# Designing a minibinder against ModE

The target is ModE, a bacterial molybdenum-dependent, DNA-binding transcriptional regulator.

Target sequence: MNGLEVRSKVWLETEGAPFLGEGRERLLRLIDDCGSISGAARQMGISYRKAWSFIENMEKRVRFPLVHRRKGGARGGTTTLTAETLLLLEKFDALNRGVQEYVDARFAADFLPLNPGEEPKVDKS

Starting binder sequence: MKFDKAEAAVQRFLDANKLEYTFEIKQAKKKDGEPVVAILFFDKNIPNIGGKPHVVVSFPVDPGTTEDDQVDGALEMMFDYLL

Modelled complex:
């Protein structure tokens, strides 16, 4: 089985519904990178209103704001992640990396030896 | 039921996120008879001679469901299950 790989994915749920996963993390990081919700929404192919609804739904489930606006004077304001959100994403990344490392190690150690270099035999009885 | 807005929203999302799928949106029912809108995704990079979708998502609908509601449902499903 050449080229066989394992992949793992982690997401968090509250009350039986998704709360934080790859998609919502990407949205949050794009807001910080772009400095605006509208810029992030454009990059993800969703409307500004829909981007805000994702943020609001997440904020209802945590006890802190996810974003805040800094006044930018003549250049206009910027939108960035709160310190609480940056910590949340750091913890999520660490959790995801830890799970990925463990799963990769178990796959390499326990699963891949399924074909430990045995040569096929041709039997002409 | 018309899916024009939902189809445009799905295509825009796929393009923006560089997700190489084709898709089909249709009205369907769950085992218990609950009406849903289903979105069938076909990975362009995997041969699919059998015609089976690679990912299927769905959300509930009723006669009052608008095209804007369909867009919201489709985006929720893609965020949760395609990314």
């Amino acid at each position: 089985m050449n080229g066989l790989e394992v992949r793992s994915k982690v997401w968090l749920e509250t009350e039986g519904a998704p709360f934080l996963g790859e998609g919502r993390e990407r949205l949050l990081r794009l807001i910080d990178d772009c400095g605006s919700i509208s810029g992030a929404a454009r990059q993800m192919g969703i409307s500004y209103r829909k981007a805000w609804s994702f943020i609001e739904n997440m904020e209802k489930r945590v006890r802190f704001p996810l974003v805040h606006r800094r006044k930018g004077g003549a250049r206009g304001g910027t939108t960035t992640l709160t310190a609480e959100t940056l910590l949340l994403l750091e913890k999520f990344d660490a959790l995801n990396r830890g799970v990925q490392e463990y799963v990769d190690a178990r796959f390499a150690a326990d699963f891949l030896p399924l074909n430990p270099g045995e040569e096929p035999k041709v039997d002409k009885s | 039921m018309k899916f024009d807005k939902a189809e445009a929203a799905v295509q825009r999302f796929l393009d923006a996120n560089k997700l190489e799928y084709t898709f089909e949106i249709k009205q369907a029912k769950k085992k218990d008879g609950e009406p849903v809108v289903a979105i069938l995704f076909f990975d362009k990079n995997i041969p699919n001679i059998g015609g089976k979708p690679h990912v299927v998502v769905s959300f509930p609908v009723d006669p009052g469901t608008t095209e804007d509601d369909q867009v919201d449902g489709a985006l929720e499903m893609m965020f949760d299950y395609l990314l």

All structures and binding effects described here are predicted; none has been measured.

## Round 1

True or false: N48S+L75Q makes the starting design a weaker binder of ModE.

Result: False; it is predicted to bind more strongly, and becomes the parent for the next round. On the binder's second helix, Q75 keeps leucine's packing against the target's I46 and K50 and adds hydrogen bonds to the backbone and side chain of target S47. Binder loop residue 48 makes no lasting contact in either form, so the new amide is the likelier cause, though neither mutation is tested alone.

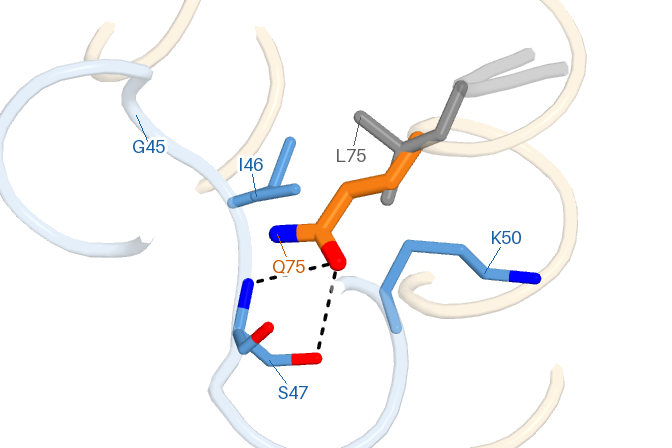
L75Q beside the target's G45, I46, S47 and K50, with the old side chain gray, the new one orange and target residues blue. Dashes in these pictures mark polar contacts in a single prediction; some don't hold up in repeat predictions, and the text doesn't count them.

## Round 2

Could you tell me whether D62N weakens binding compared with the parent?

Result: Not weaker; predicted binding is in fact stronger, and D62N is kept. This binder loop position loses a negative charge but has no stable contact with ModE before or after. Elsewhere, binder D72 loses a salt bridge to target R49. The contacts do not explain the gain.

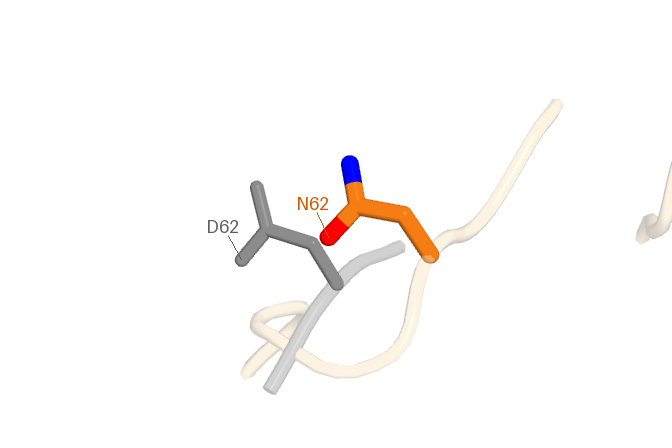
D62N, with no target residue near enough to be drawn.

## Round 3

Does N17R+Q75H weaken or strengthen the association with the target?

Result: It greatly weakens the predicted association, so the parent stays. In the parent, N17 on the first helix hydrogen-bonds to the target's R26 and M44 backbone, while Q75 bonds to target S47. The variant cannot be placed reliably on ModE. Arginine may be repelled by target R26, and a rigid histidine ring may not reproduce glutamine's bonds.

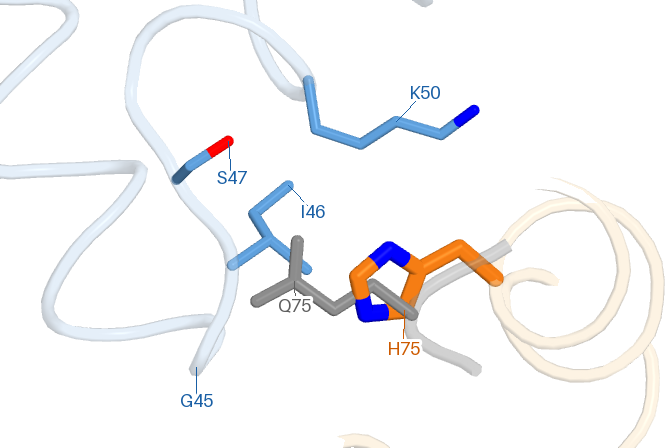
Q75H with the target's G45, I46, S47 and K50.

## Round 4

True or false: F13Q+D80Y makes the parent a weaker binder.

Result: True; predicted binding is much weaker, and both mutations are dropped. The parent's F13 rests on target I46, while its D80 lies against target P18 and forms a salt bridge with target R24. No dependable complex emerges for the variant, but giving up a hydrophobic contact and a charge pair together could account for the decline.

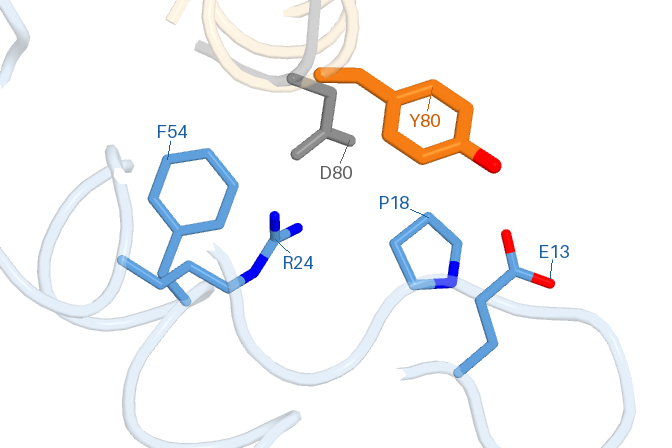
D80Y with the target's E13, P18, R24 and F54.

## Round 5

Might you tell me if R12E+L83P loosens the binder's hold on ModE?

Result: Yes, the modelled hold is far weaker, and the parent stands. Binder R12 only grazes target G45, whereas the terminal L83 sits against target G23 and bonds through its backbone to target K9. The variant's placement is uncertain. Proline may distort the binder's tail, and the charge reversal at position 12 may also contribute.

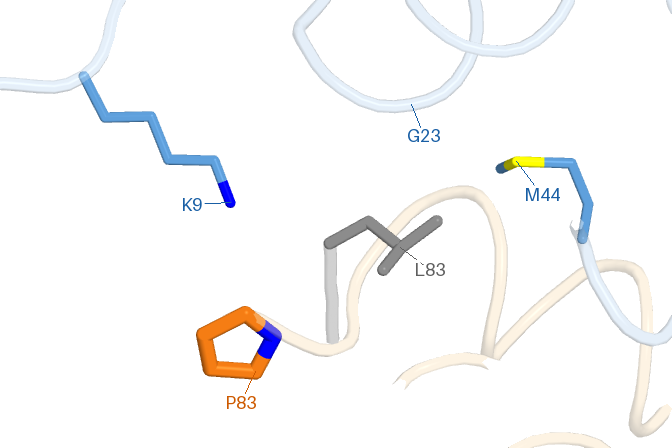
L83P with the target's K9, G23 and M44.

## Round 6

Does F13M+N17Y+L83K weaken or strengthen the association?

Result: It sharply weakens the computed association and is set aside. The mutations alter the binder's contacts with target I46 (from F13), R26 and M44 (from N17), and K9 and G23 (from L83). Bulky tyrosine may not fit where a small amide bonds, and lysine puts a charge where leucine packs. Without a trustworthy structure, no single mutation can be blamed.

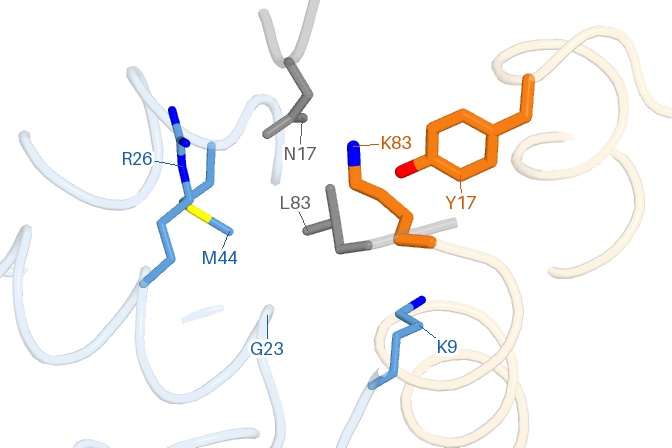
L83K and N17Y with the target's K9, G23, R26 and M44.

## Round 7

True or false: F79V+D80E weakens binding to the target.

Result: False; binding is predicted to strengthen, and this becomes the parent. Binder F79 spreads across the target's G23, R24, L27, M44, I46 and F54, whereas V79 touches only G23, M44 and F54. Binder E80 keeps aspartate's contact with target P18 and salt bridge to target R24. The ring may crowd this largely hydrophobic patch, though the longer acid could also contribute.

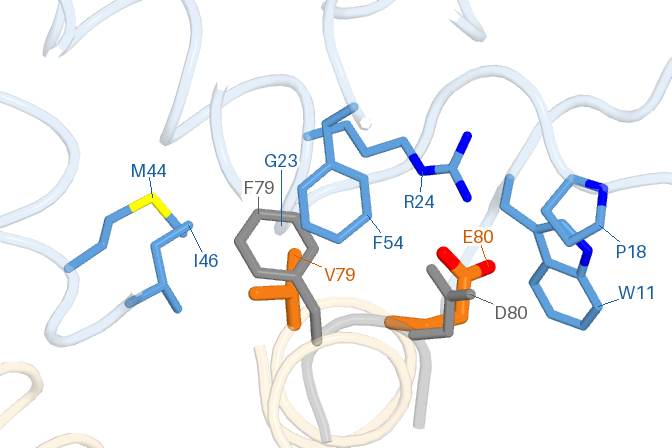
F79V and D80E with the target's W11, P18, G23, R24, M44, I46 and F54.

## Round 8

I wonder, does S48N+E76D+V79I make this a weaker binder?

Result: Yes, it is predicted to be weaker, so the parent is retained. Binder E76 forms salt bridges with the target's R24 and K50 and leans on its F54; the shorter D76 keeps only the K50 bridge. Binder I79 adds contact with target I46, binder D72 stops packing against target K50, and position 48 still has no steady partner. Lost reach at position 76 is a plausible cause, but it is not isolated.

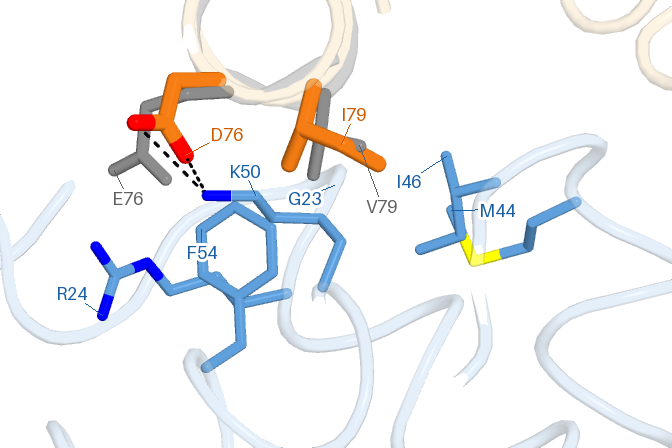
V79I and E76D with the target's G23, R24, M44, I46, K50 and F54.

## Round 9

Does A16E+Y81S+L83I weaken or strengthen the association with ModE?

Result: It weakens the predicted association and is not kept. Binder A16 skims the target's R26 and R42 through G45, while E16 settles against G45. Binder S81 loses tyrosine's faint touch on target K9, and I83 keeps target G23 while adding R26. These contacts do not clearly explain the loss, though a charged side chain may be awkward at position 16.

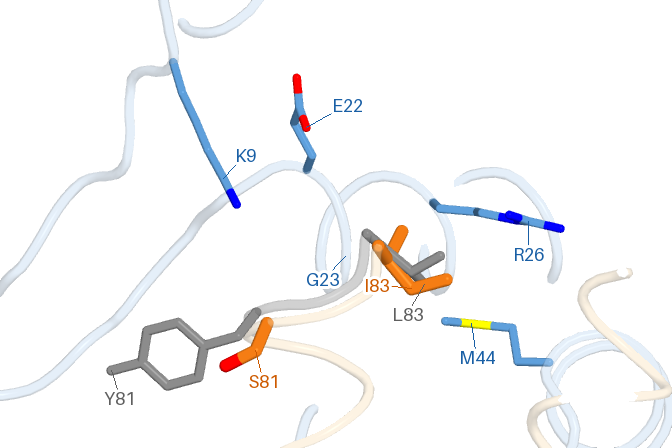
L83I and Y81S with the target's K9, E22, G23, R26 and M44.

## Round 10

True or false: F13Q alone makes the parent a weaker binder.

Result: True; modelled binding weakens, and F13 stays. Glutamine still touches target I46 and also reaches G45, but other contacts slip: binder Q75 loses its bond to the target's S47 side chain, binder E76 its bridge to target R24, and binder L83 its packing on target G23. The aromatic ring probably suits hydrophobic I46 better and helps seat the rest of the interface.

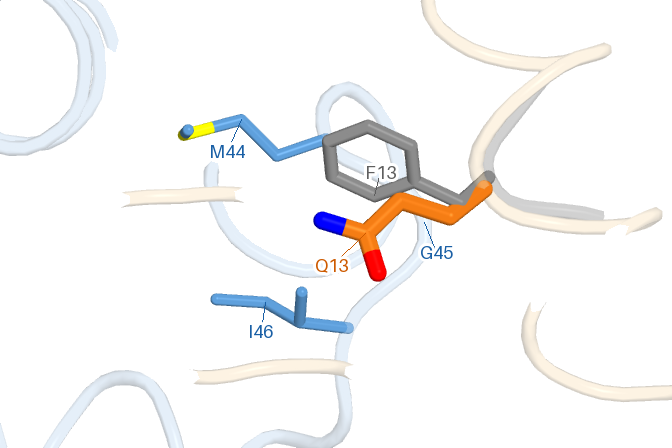
F13Q with the target's M44, G45 and I46.

## Round 11

Could you say whether P35T+Q75L+L83F gives a weaker binder?

Result: Yes, a far weaker one by prediction, so the parent is unchanged. Binder L75 packs against the target's I46 and K50 but cannot supply glutamine's bonds to S47, and binder D72 loses its hold on target K50. Position 35, on a binder strand, has no stable contact either way.

Binder F83 extends from target G23 to E22, R26 and M44, and binder E80 gains packing on target G21 and bonds to the E22 and G23 backbone. These additions apparently fail to offset the lost polar contacts, a reading consistent with round 1.

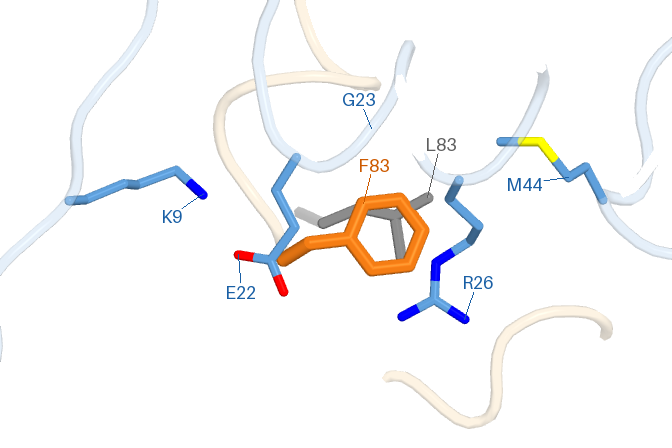
L83F with the target's K9, E22, G23, R26 and M44.

## Round 12

Does A16T+E80D+Y81V weaken or strengthen the association?

Result: It strengthens the predicted association, and all three mutations carry forward. Binder T16 packs against the target's M44 and G45, which alanine only brushes. Binder V81 makes a backbone hydrogen bond to target K9, which tyrosine scarcely meets. Binder D80 gives up target P18 but retains the R24 salt bridge, and binder E76 gains packing on target K50. A closer fit at 16 or 81 may explain the gain, but the credit cannot be divided.

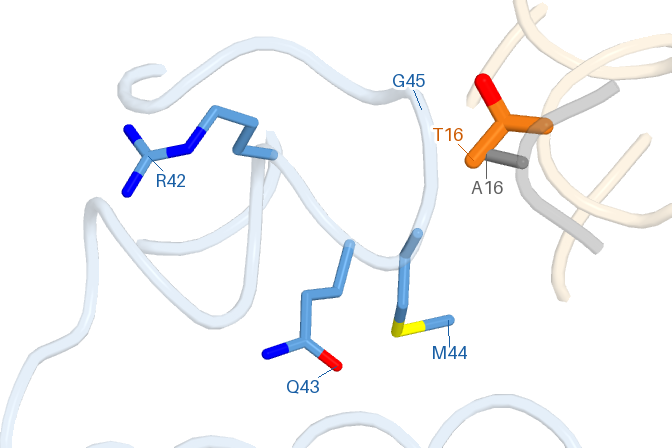
A16T with the target's R42, Q43, M44 and G45.

## Round 13

True or false: T16A+V61I+V79F weakens binding.

Result: True; computed binding falls steeply, and the parent remains. Binder F79 again reaches the target's R24, L27 and I46, while A16 keeps target M44 but loses G45. The backbone bond to target K9 shifts from binder V81 to L83, which leaves target R26. Binder loop position 61 has no lasting contact in either form. Together with rounds 7 and 12, this suggests that a ring at 79, alanine at 16, or both fit less well.

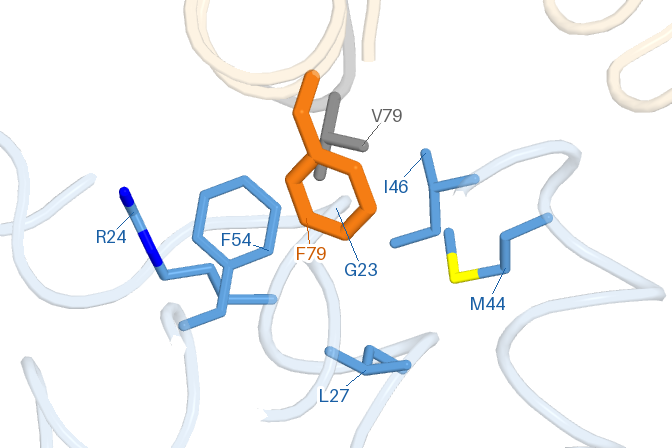
V79F with the target's G23, R24, L27, M44, I46 and F54.

## Round 14

Would you tell me if Q75R makes this a weaker binder?

Result: Yes, it is expected to be much weaker, and Q75 is retained. Glutamine bonds to target S47 while lying against I46 and K50, whereas the arginine variant yields no reliable binding arrangement. This lone mutation shows how sensitive the position is, probably because a longer, positive side chain fits poorly beside target K50.

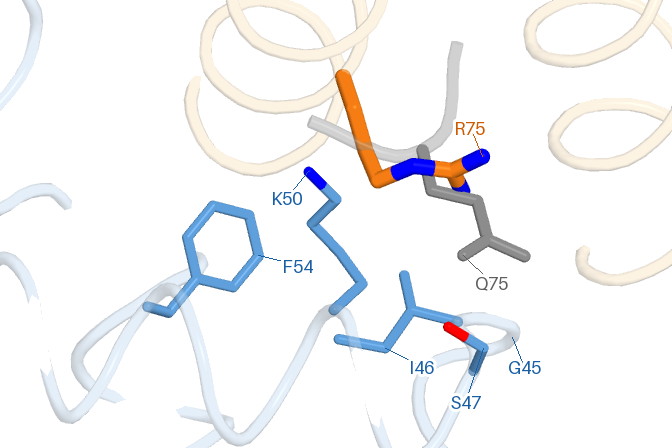
Q75R with the target's G45, I46, S47, K50 and F54.

## Round 15

Does N17D+D72P weaken or strengthen the association with the target?

Result: It severely weakens the modelled association and is discarded. The parent's N17 bonds to the backbone of target M44, and its D72 packs and pairs with target K50. The new contacts cannot be assigned with confidence. Aspartate lacks asparagine's hydrogen-bond donor, while proline removes a charge and may disrupt the second helix; either could be responsible.

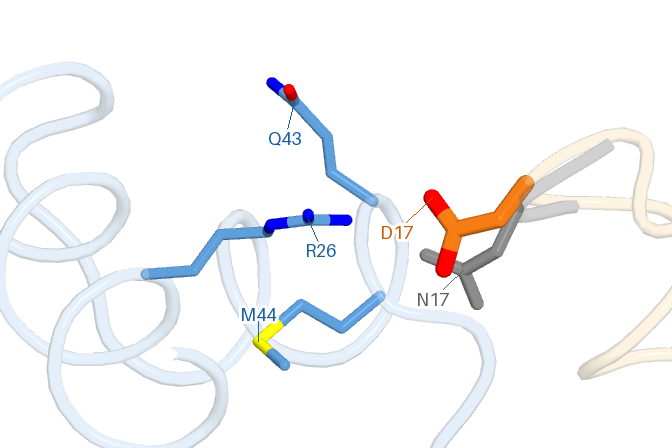
N17D, with the variant overlaid on the parent's pose, beside the target's R26, Q43 and M44.

## Round 16

True or false: F13E+Q75K makes the parent a weaker binder.

Result: True; predicted binding is far weaker, and neither mutation is kept. The variant finds no convincing position on ModE. Glutamate would put a charge where binder F13 meets target I46, and lysine would replace the amide bonded to target S47 with a positive charge near target K50. Both explanations agree with rounds 10 and 14.

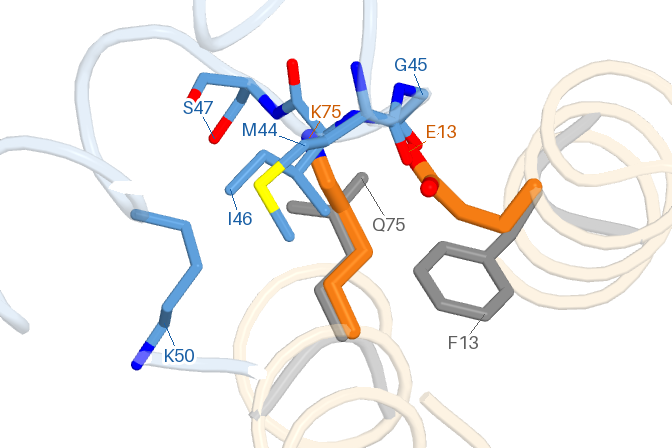
Q75K and F13E, with the variant overlaid on the parent's pose, beside the target's M44, G45, I46, S47 and K50.

## What does ModE want from a binder?

The best design overall comes from round 12. It carries A16T+N48S+D62N+L75Q+F79V+Y81V, has a confidently modelled interface, and is predicted to bind far better than the start.

Final binder sequence: MKFDKAEAAVQRFLDTNKLEYTFEIKQAKKKDGEPVVAILFFDKNIPSIGGKPHVVVSFPVNPGTTEDDQVDGAQEMMVDVLL

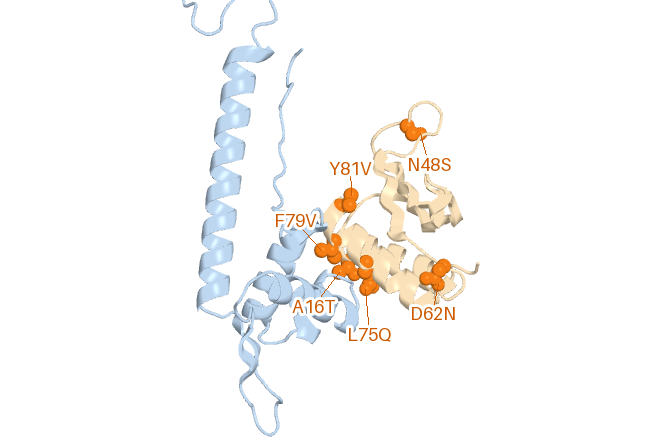
The whole final complex, with the target pale blue, the binder pale orange and side chains that differ from the start as orange spheres.

The predictions favor a binder that fits closely around the target's M44 through S47. That means glutamine at binder position 75 to bond with target S47, phenylalanine at 13 against target I46, threonine at 16 against target M44 and G45, and asparagine at 17 for the M44 backbone. Single mutations support the choices at 13 and 75; the others rest on combined changes.

They also favor acids along the binder's second helix facing the target's positive residues: D69 with target R49, D72 with target K50, the longer E76 with target R24 and K50, and either acid at 80 with target R24. A compact valine at 79 appears to suit the target's G23, M44 and F54. At the binder's end, the V81 backbone meets target K9, and L83 rests on target G23 and R26. Away from the interface, N62 is favored for reasons the contacts leave open.

The predictions disfavor a positive charge at 75 and a polar replacement for F13. Less directly, they argue against replacing N17, shortening E76, or placing proline at 72 or 83. Extra contact alone is a poor guide, since variants that introduce phenylalanine at 79 or 83 touch more of ModE there yet are predicted to bind much more weakly.